Side-chain changes in a nanobody directed at a DsrE family protein

The target was a DsrE family protein from Micrococcales: MSEQNKIAVVIYEPASGDISRVYRGLKTAAEFVEAGDDVAIVFDGSGVEALAALTDTSNPLHALLTSLKDDVRGACAYCATGHKVKDQLVAGGWPLLDQAAGEASIRDLVNEGRQVLNY

The starting nanobody, numbered sequentially like the target, was: EVQLVESGGGVVQPGRSLRLSCAASGFDFSVRVMHWVRQAPGKGLEWIGNISKTGRTNYNPSLKSLVTISRDDSTNTLYLQMNSLRAEDTAIYYCAKRKMGGTADIGQPESFYWGKGTLVTVSS

A model of the two together, with the target as the first chain:
Amino acid sequence: MSEQNKIAVVIYEPASGDISRVYRGLKTAAEFVEAGDDVAIVFDGSGVEALAALTDTSNPLHALLTSLKDDVRGACAYCATGHKVKDQLVAGGWPLLDQAAGEASIRDLVNEGRQVLNY
Amino acid sequence: EVQLVESGGGVVQPGRSLRLSCAASGFDFSVRVMHWVRQAPGKGLEWIGNISKTGRTNYNPSLKSLVTISRDDSTNTLYLQMNSLRAEDTAIYYCAKRKMGGTADIGQPESFYWGKGTLVTVSS
Repeated sequence: MSEQNKIAVVIYEPASGDISRVYRGLKTAAEFVEAGDDVAIVFDGSGVEALAALTDTSNPLHALLTSLKDDVRGACAYCATGHKVKDQLVAGGWPLLDQAAGEASIRDLVNEGRQVLNY
Repeated sequence: EVQLVESGGGVVQPGRSLRLSCAASGFDFSVRVMHWVRQAPGKGLEWIGNISKTGRTNYNPSLKSLVTISRDDSTNTLYLQMNSLRAEDTAIYYCAKRKMGGTADIGQPESFYWGKGTLVTVSS
């Protein structure tokens, strides 16, 4: 579809303090989804902690995350291990990404023709 | 298990209207984008359009004036209204839902769950 944007939203920001950057990333993804665009969301670096925190049903961003579940590509596997959230993310059904020698591949997102928006 | 069942197809005369339904189960329909796609005999998949969780619709520009997509979240049902049907609208009509981790590009059909389809034949 020549009129569909292809974007990636990569979230690096942890949710451990001010979560407004995580919020902005997810809301931007939602805007593109509403417009009919092809969206991929990746949680990379310390952003794997944000995904883990948002799976908690008491988190105020949980409903927003849930509405975007099909658009989530996954979380960096190496980062999930290093940030000690791997078991939680697996239990939540989230894909772990390891295409770049055990890490999420940002290059794959670019090769798909996506504009990459970092948060 | 994701399940999508289309219905409402059949033989119709040119110039008539037809409304197709898709019954959905196995997922939270109310928060998911849903798609309509068709495949004419001997042709590839043609994306018709989609509808967001808020009811916003996006259409294939070549079909925009001929179709309307709607949803009823209380019955988990997706609809396709087609007007002024022509012989070239003869096709199997599918509803579709994106898989997690895939794309929203119909050119990658493995990224979607598909219904069985419902056949629409437009014949005089």

All structures and outcomes described here were computed, and none was measured experimentally.

1. Binder arginine 98, in CDR3, was changed to lysine. The arginine formed salt bridges with target Asp38 and Asp71 and a hydrogen bond to the Val39 backbone. The change was predicted to be neutral, so the starting nanobody remained the working design. Lysine kept the bridge to target Asp71 and bonded to the Asp70 backbone, which may have offset the lost contacts.

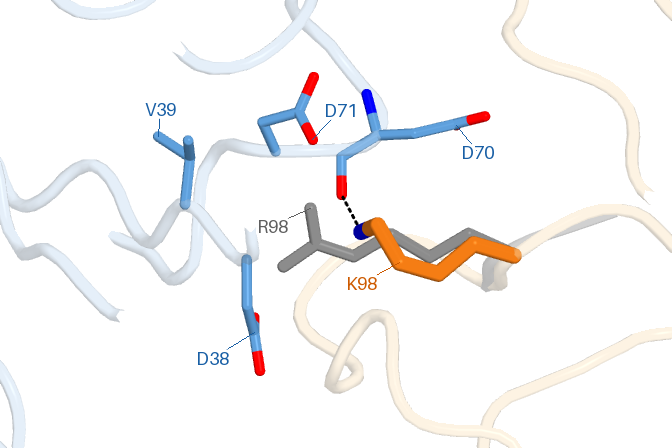
Arginine 98 (gray) to lysine (orange), with target Asp38, Asp70 and Asp71 (blue). These views use one predicted model apiece and draw its polar contacts as dashes; some don't hold up in repeat predictions, and the text doesn't count them.

2. Binder alanine 104 in CDR3, whose backbone bonded to target Gln4 and Asp38, was changed to leucine. Predicted binding was weaker, and alanine stayed. Leucine held target Asp38 but not Gln4, and binder Gly101 lost its bonds to target Val72 and Arg73, suggesting that the extra bulk shifted the loop.

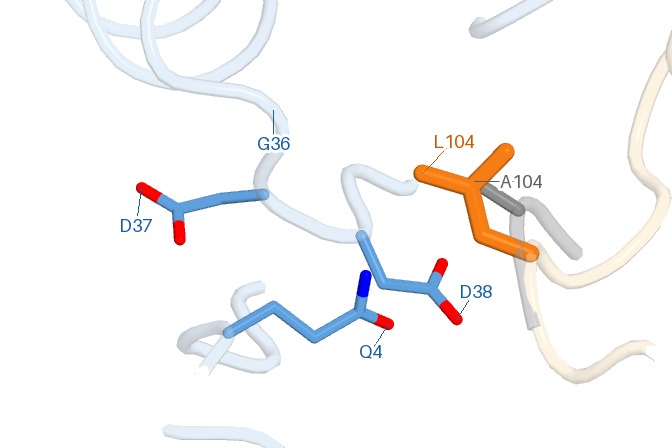
Alanine 104 to leucine, beside target Gln4 and Asp38.

3. This trial changed binder threonine 54 and asparagine 58 to serine, and arginine 98 to isoleucine. The first two, in CDR2, hydrogen-bonded to target Glu34, while the arginine paired with Asp38 and Asp71. The set was expected to reduce affinity greatly and was discarded. No reliable binding arrangement emerged. Removing a positive charge beside two aspartates was a plausible cause, though the serines could have contributed.

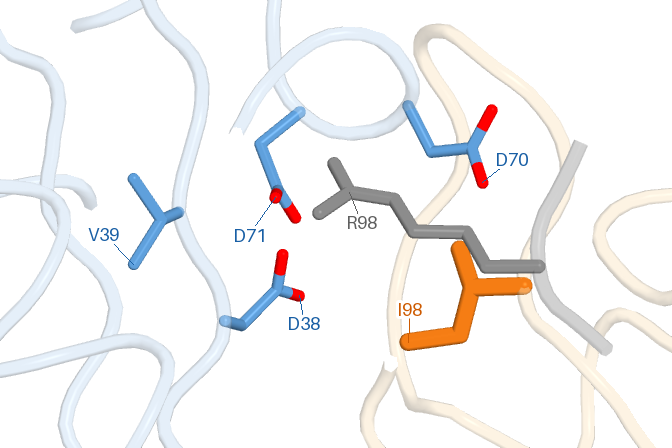
Arginine 98 to isoleucine, with target Asp38 and Asp71.

4. In CDR2, binder serine 52, hydrogen-bonded to target Glu34, was changed to lysine. This was predicted to be strongly deleterious, so serine was retained. The complex could not be modelled with confidence. Although its charge complemented glutamate, lysine may have been too long for the space.

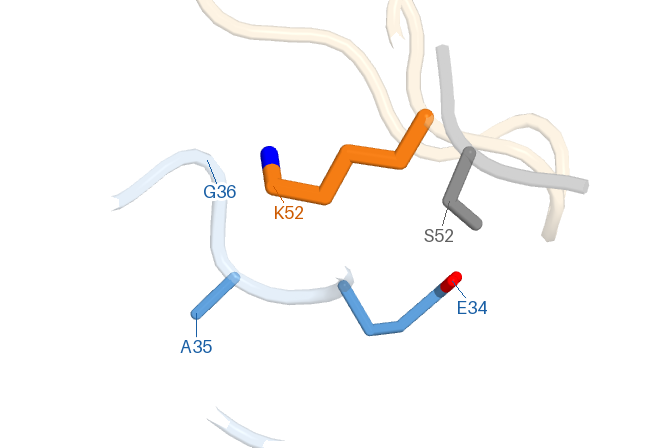
Serine 52 to lysine, near target Glu34, Ala35 and Gly36.

5. Binder methionine 100, a CDR3 residue lying against target Lys69 and Pro95, was changed to glutamine. Predicted binding was about the same, and the working design stood. Glutamine rested on target Lys69 and Asp70, while binder Gly101 traded bonds to target Val72 and Arg73 for one to Asp70, apparently an even exchange.

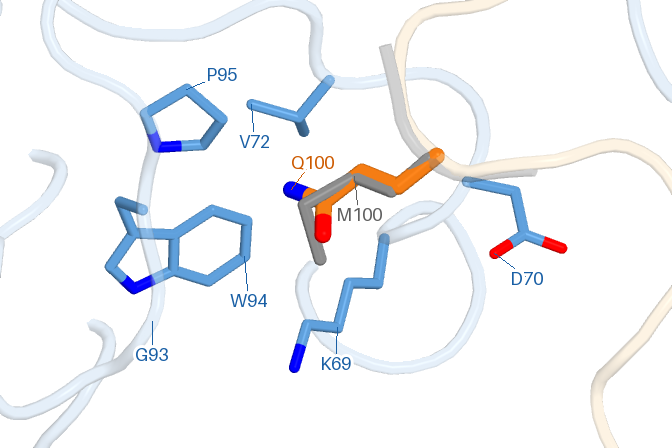
Methionine 100 to glutamine, with target Lys69, Asp70 and Pro95.

6. Three binder changes came together: valine 31 to isoleucine in CDR1, threonine 54 to serine and alanine 104 to leucine. The original residues touched target Ser67, Glu34, and Gln4 and Asp38, respectively. Little change in affinity was expected, and none was kept. Isoleucine reached target Thr66, and serine preserved the Glu34 hydrogen bond. One or both may have compensated for the leucine.

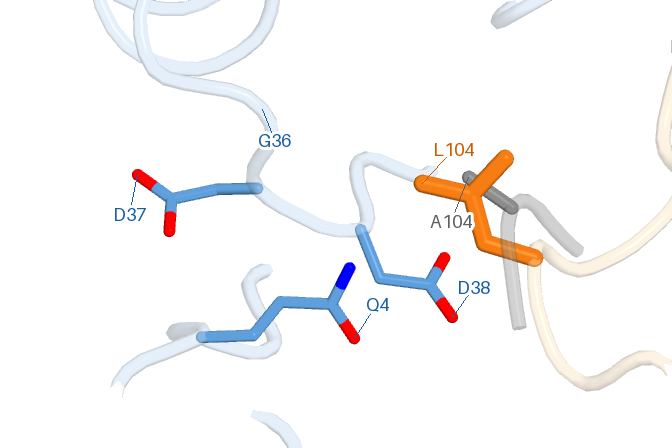
Alanine 104 to leucine, with target Gln4, Asp37 and Asp38.

7. Binder asparagine 50 in CDR2, which only grazed target Gly36, was changed to serine. The effect was predicted to be neutral, and asparagine remained. Serine made no lasting contact, so this position probably contributed little directly.

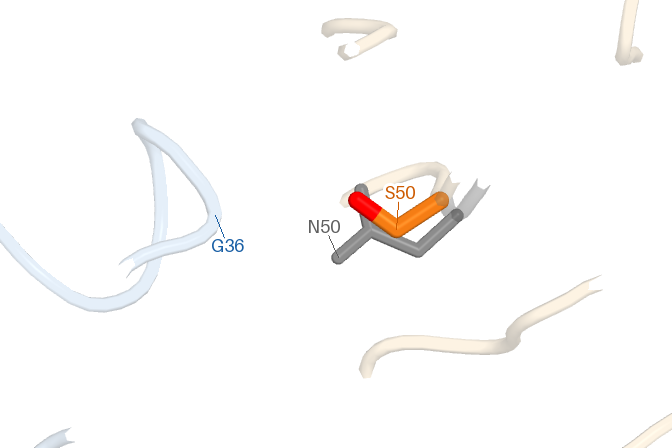
Asparagine 50 to serine, near target Gly36.

8. This trial changed binder valine 31 to isoleucine, methionine 100 to glutamine and alanine 104 to leucine. Valine had touched target Ser67, methionine Lys69 and Pro95, and alanine Gln4 and Asp38. Predicted binding was stronger, and all three entered the working design. Isoleucine lay against target Thr66 and leucine against Asp38, while glutamine contacted Lys69, Asp70 and Pro95 and hydrogen-bonded to the Val72 backbone. Neither glutamine nor leucine had helped alone, so the gain probably depended on the combination.

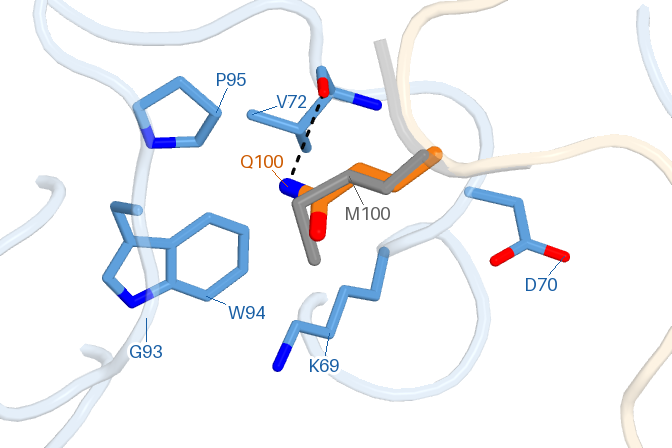
Methionine 100 to glutamine, among target Lys69, Asp70, Val72 and Pro95.

9. Binder glutamine 100, bonded to the target Val72 backbone, was changed back to methionine. The reversal was expected to reduce affinity and was dropped. Methionine still covered target Lys69, Asp70 and Pro95 but lacked the hydrogen bond, suggesting that the amide mattered in this background.

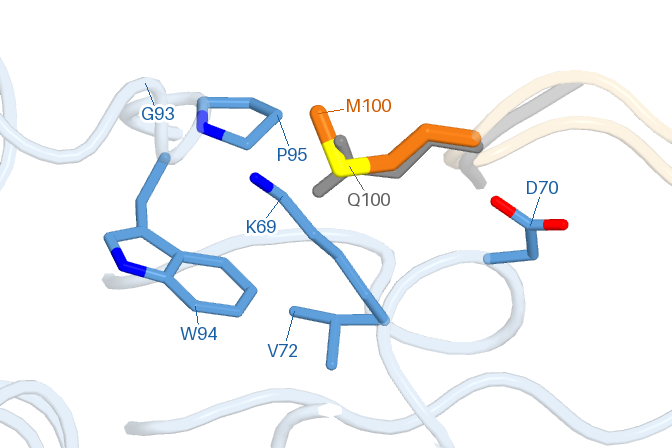
Glutamine 100 to methionine, beside target Lys69, Val72 and Pro95.

10. Binder arginine 32 was changed to tyrosine, arginine 56 to histidine and glycine 101 to serine, one in each CDR. The first formed a salt bridge with target Asp70, the second rested on Glu34 and Ala35, and the glycine bonded backbone to backbone with Asp70. Predicted binding was much weaker, and the set was rejected. With no dependable model of the complex, the cause remained uncertain, although a lost charge pair or a crowded CDR3 was plausible.

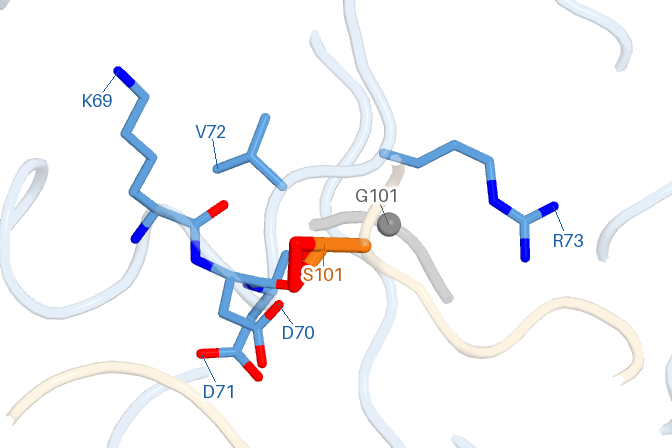
Glycine 101 to serine, with target Asp70, Val72 and Arg73.

11. Binder isoleucine 31, which leaned on target Thr66, was changed to glutamine. This was predicted to be deleterious, so isoleucine stayed. Glutamine merely brushed target Ser67, and its flexible, polar side chain probably fitted the helix surface less snugly.

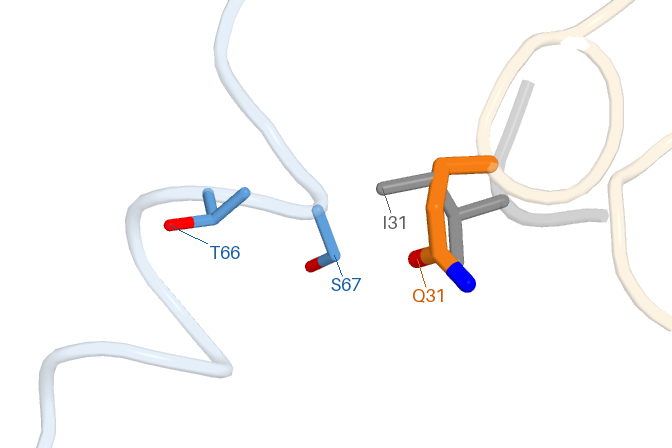
Isoleucine 31 to glutamine, near target Thr66 and Ser67.

12. Binder arginine 98 was changed to tyrosine. The arginine still bridged target Asp38 and Asp71, but now also lay near the positively charged Arg114. A large loss of affinity was predicted, and the change was set aside. The nanobody could not be placed reliably. As with isoleucine, an uncharged side chain probably left the acidic patch without a partner.

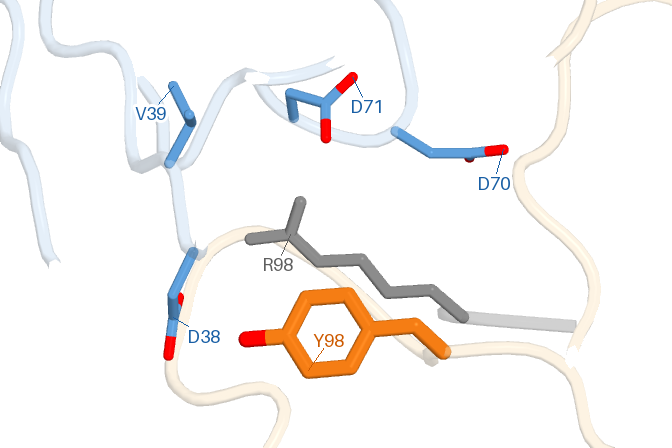
Arginine 98 to tyrosine, with target Asp38, Asp70 and Asp71.

13. This trial changed binder serine 52 to leucine, threonine 54 to arginine and lysine 97 to asparagine. Serine and threonine had bonded to target Glu34, and the CDR3 lysine had paired with Asp70. Together the changes were expected to reduce affinity sharply, and none was adopted. Leucine only skimmed target Val33 and Gly36, the other two found no stable partner, and CDR1 lost contacts with Thr66 and Ser67. Losing several polar anchors at once probably unsettled the interface.

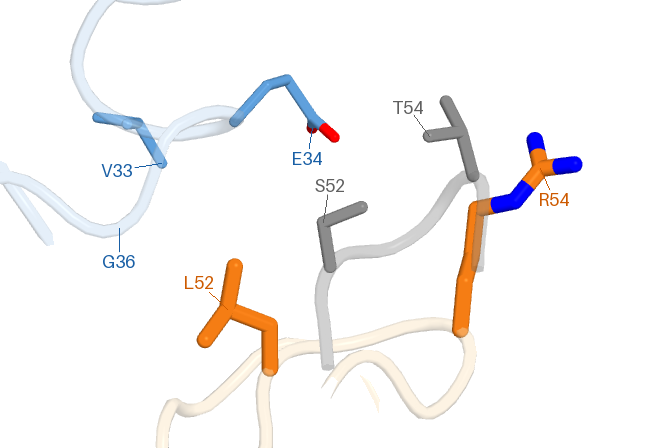
Serine 52 to leucine and threonine 54 to arginine, with target Val33, Glu34 and Gly36.

14. Binder arginine 98, paired with target Asp38 and Asp71 and close to Arg114, was again changed to lysine. This time the change was predicted to be beneficial, and it joined the working design. Lysine bridged target Asp71 and bonded to the Asp70 backbone, as in trial 1. The difference may have been relief of repulsion from target Arg114, which had not been evident in the starting complex.

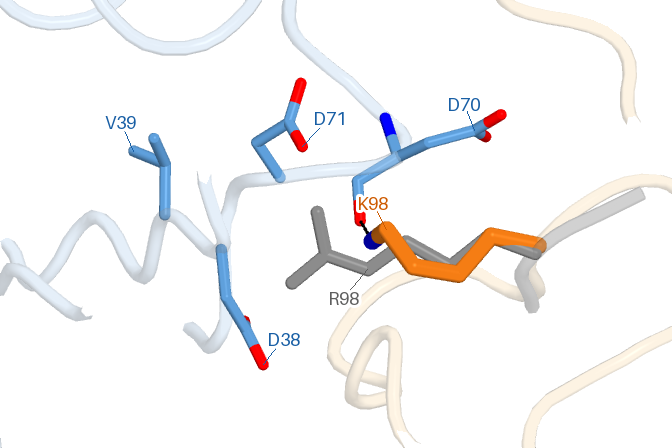
Arginine 98 to lysine, beside target Asp38, Asp70 and Asp71.

15. Binder valine 33 in CDR1 was changed to methionine, glutamine 100 to isoleucine and leucine 104 to alanine. The valine had scarcely reached the target's own Val33, while glutamine bonded to target Val72 and leucine contacted Asp38. Predicted binding was far weaker, leaving the working design unaltered. Methionine settled against target Val33, isoleucine against Lys69, Trp94 and Pro95, and alanine against Asp38. However, the glutamine's hydrogen bond and the bridge from binder Lys98 to target Asp71 disappeared, possibly outweighing the added nonpolar contact.

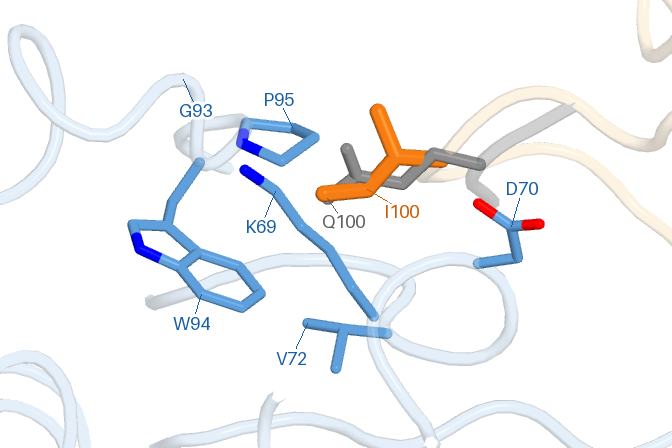
Glutamine 100 to isoleucine, with target Lys69, Trp94 and Pro95.

16. Binder lysine 53 in CDR2 was changed to tyrosine, along with glycine 102 to arginine and serine 111 to glycine in CDR3. The lysine had hydrogen-bonded to target Ser67, the glycine had grazed Asp70, and the serine had no persistent contact. The set was expected to enhance affinity and was kept. Tyrosine lay against target Ser67, and binder Asn58 gained contact with target Ala35, but neither new CDR3 residue engaged the target steadily. The aromatic ring may have helped, although it was not tested alone. Binder Lys98 also lost its salt bridge, so the contacts did not fully explain the gain.

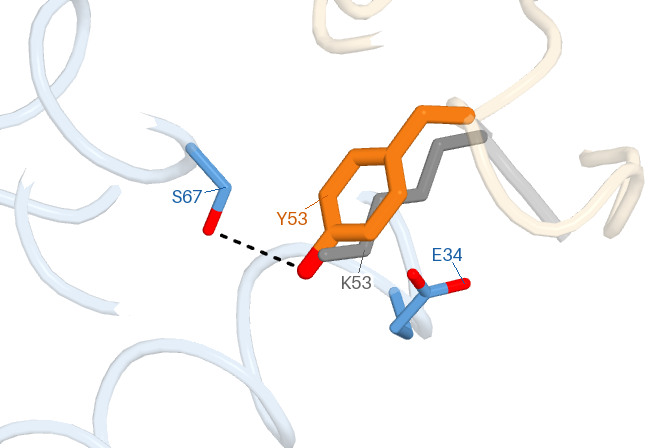
Lysine 53 to tyrosine, near target Glu34 and Ser67.

The best design combined the changes from trials 8, 14 and 16, giving binder Ile31, Tyr53, Lys98, Gln100, Arg102, Leu104 and Gly111. Its interface was modelled confidently, and its predicted binding was far stronger than that of the starting nanobody.

Its sequence was: EVQLVESGGGVVQPGRSLRLSCAASGFDFSIRVMHWVRQAPGKGLEWIGNISYTGRTNYNPSLKSLVTISRDDSTNTLYLQMNSLRAEDTAIYYCAKKKQGRTLDIGQPEGFYWGKGTLVTVSS

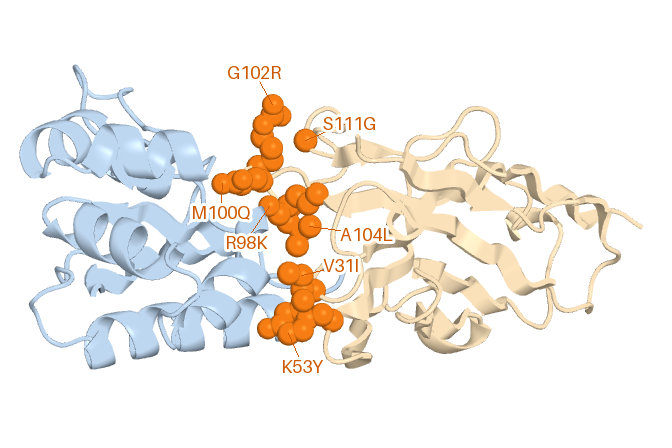
The final complex, with the target pale blue, the binder pale orange and side chains that differ from the start as orange spheres.

Overall, the predictions favored a binder that met this target's acidic residues and exposed backbone with polar partners. Binder Arg32 and Lys97 paired with target Asp70, and binder position 98 favored a positive charge, with lysine preferred in the later background. Small hydroxyl side chains at binder positions 52 and 54 suited target Glu34, whose backbone was held by binder Arg56 and Asn58. Binder Gln100 and Gly101 bonded to the target backbone at Val72 and Asp70, and the main chain of binder residue 104 held target Asp38. Larger nonpolar surfaces, as in binder Ile31 and Tyr53, suited the target helix at Thr66 and Ser67.

Within the binder, the predictions argued against bulky residues at 52, uncharged residues at 98, glutamine at 31, and leucine at 104 on its own. Once Ile31 and Leu104 were present, they also favored keeping an amide at 100 over a nonpolar side chain.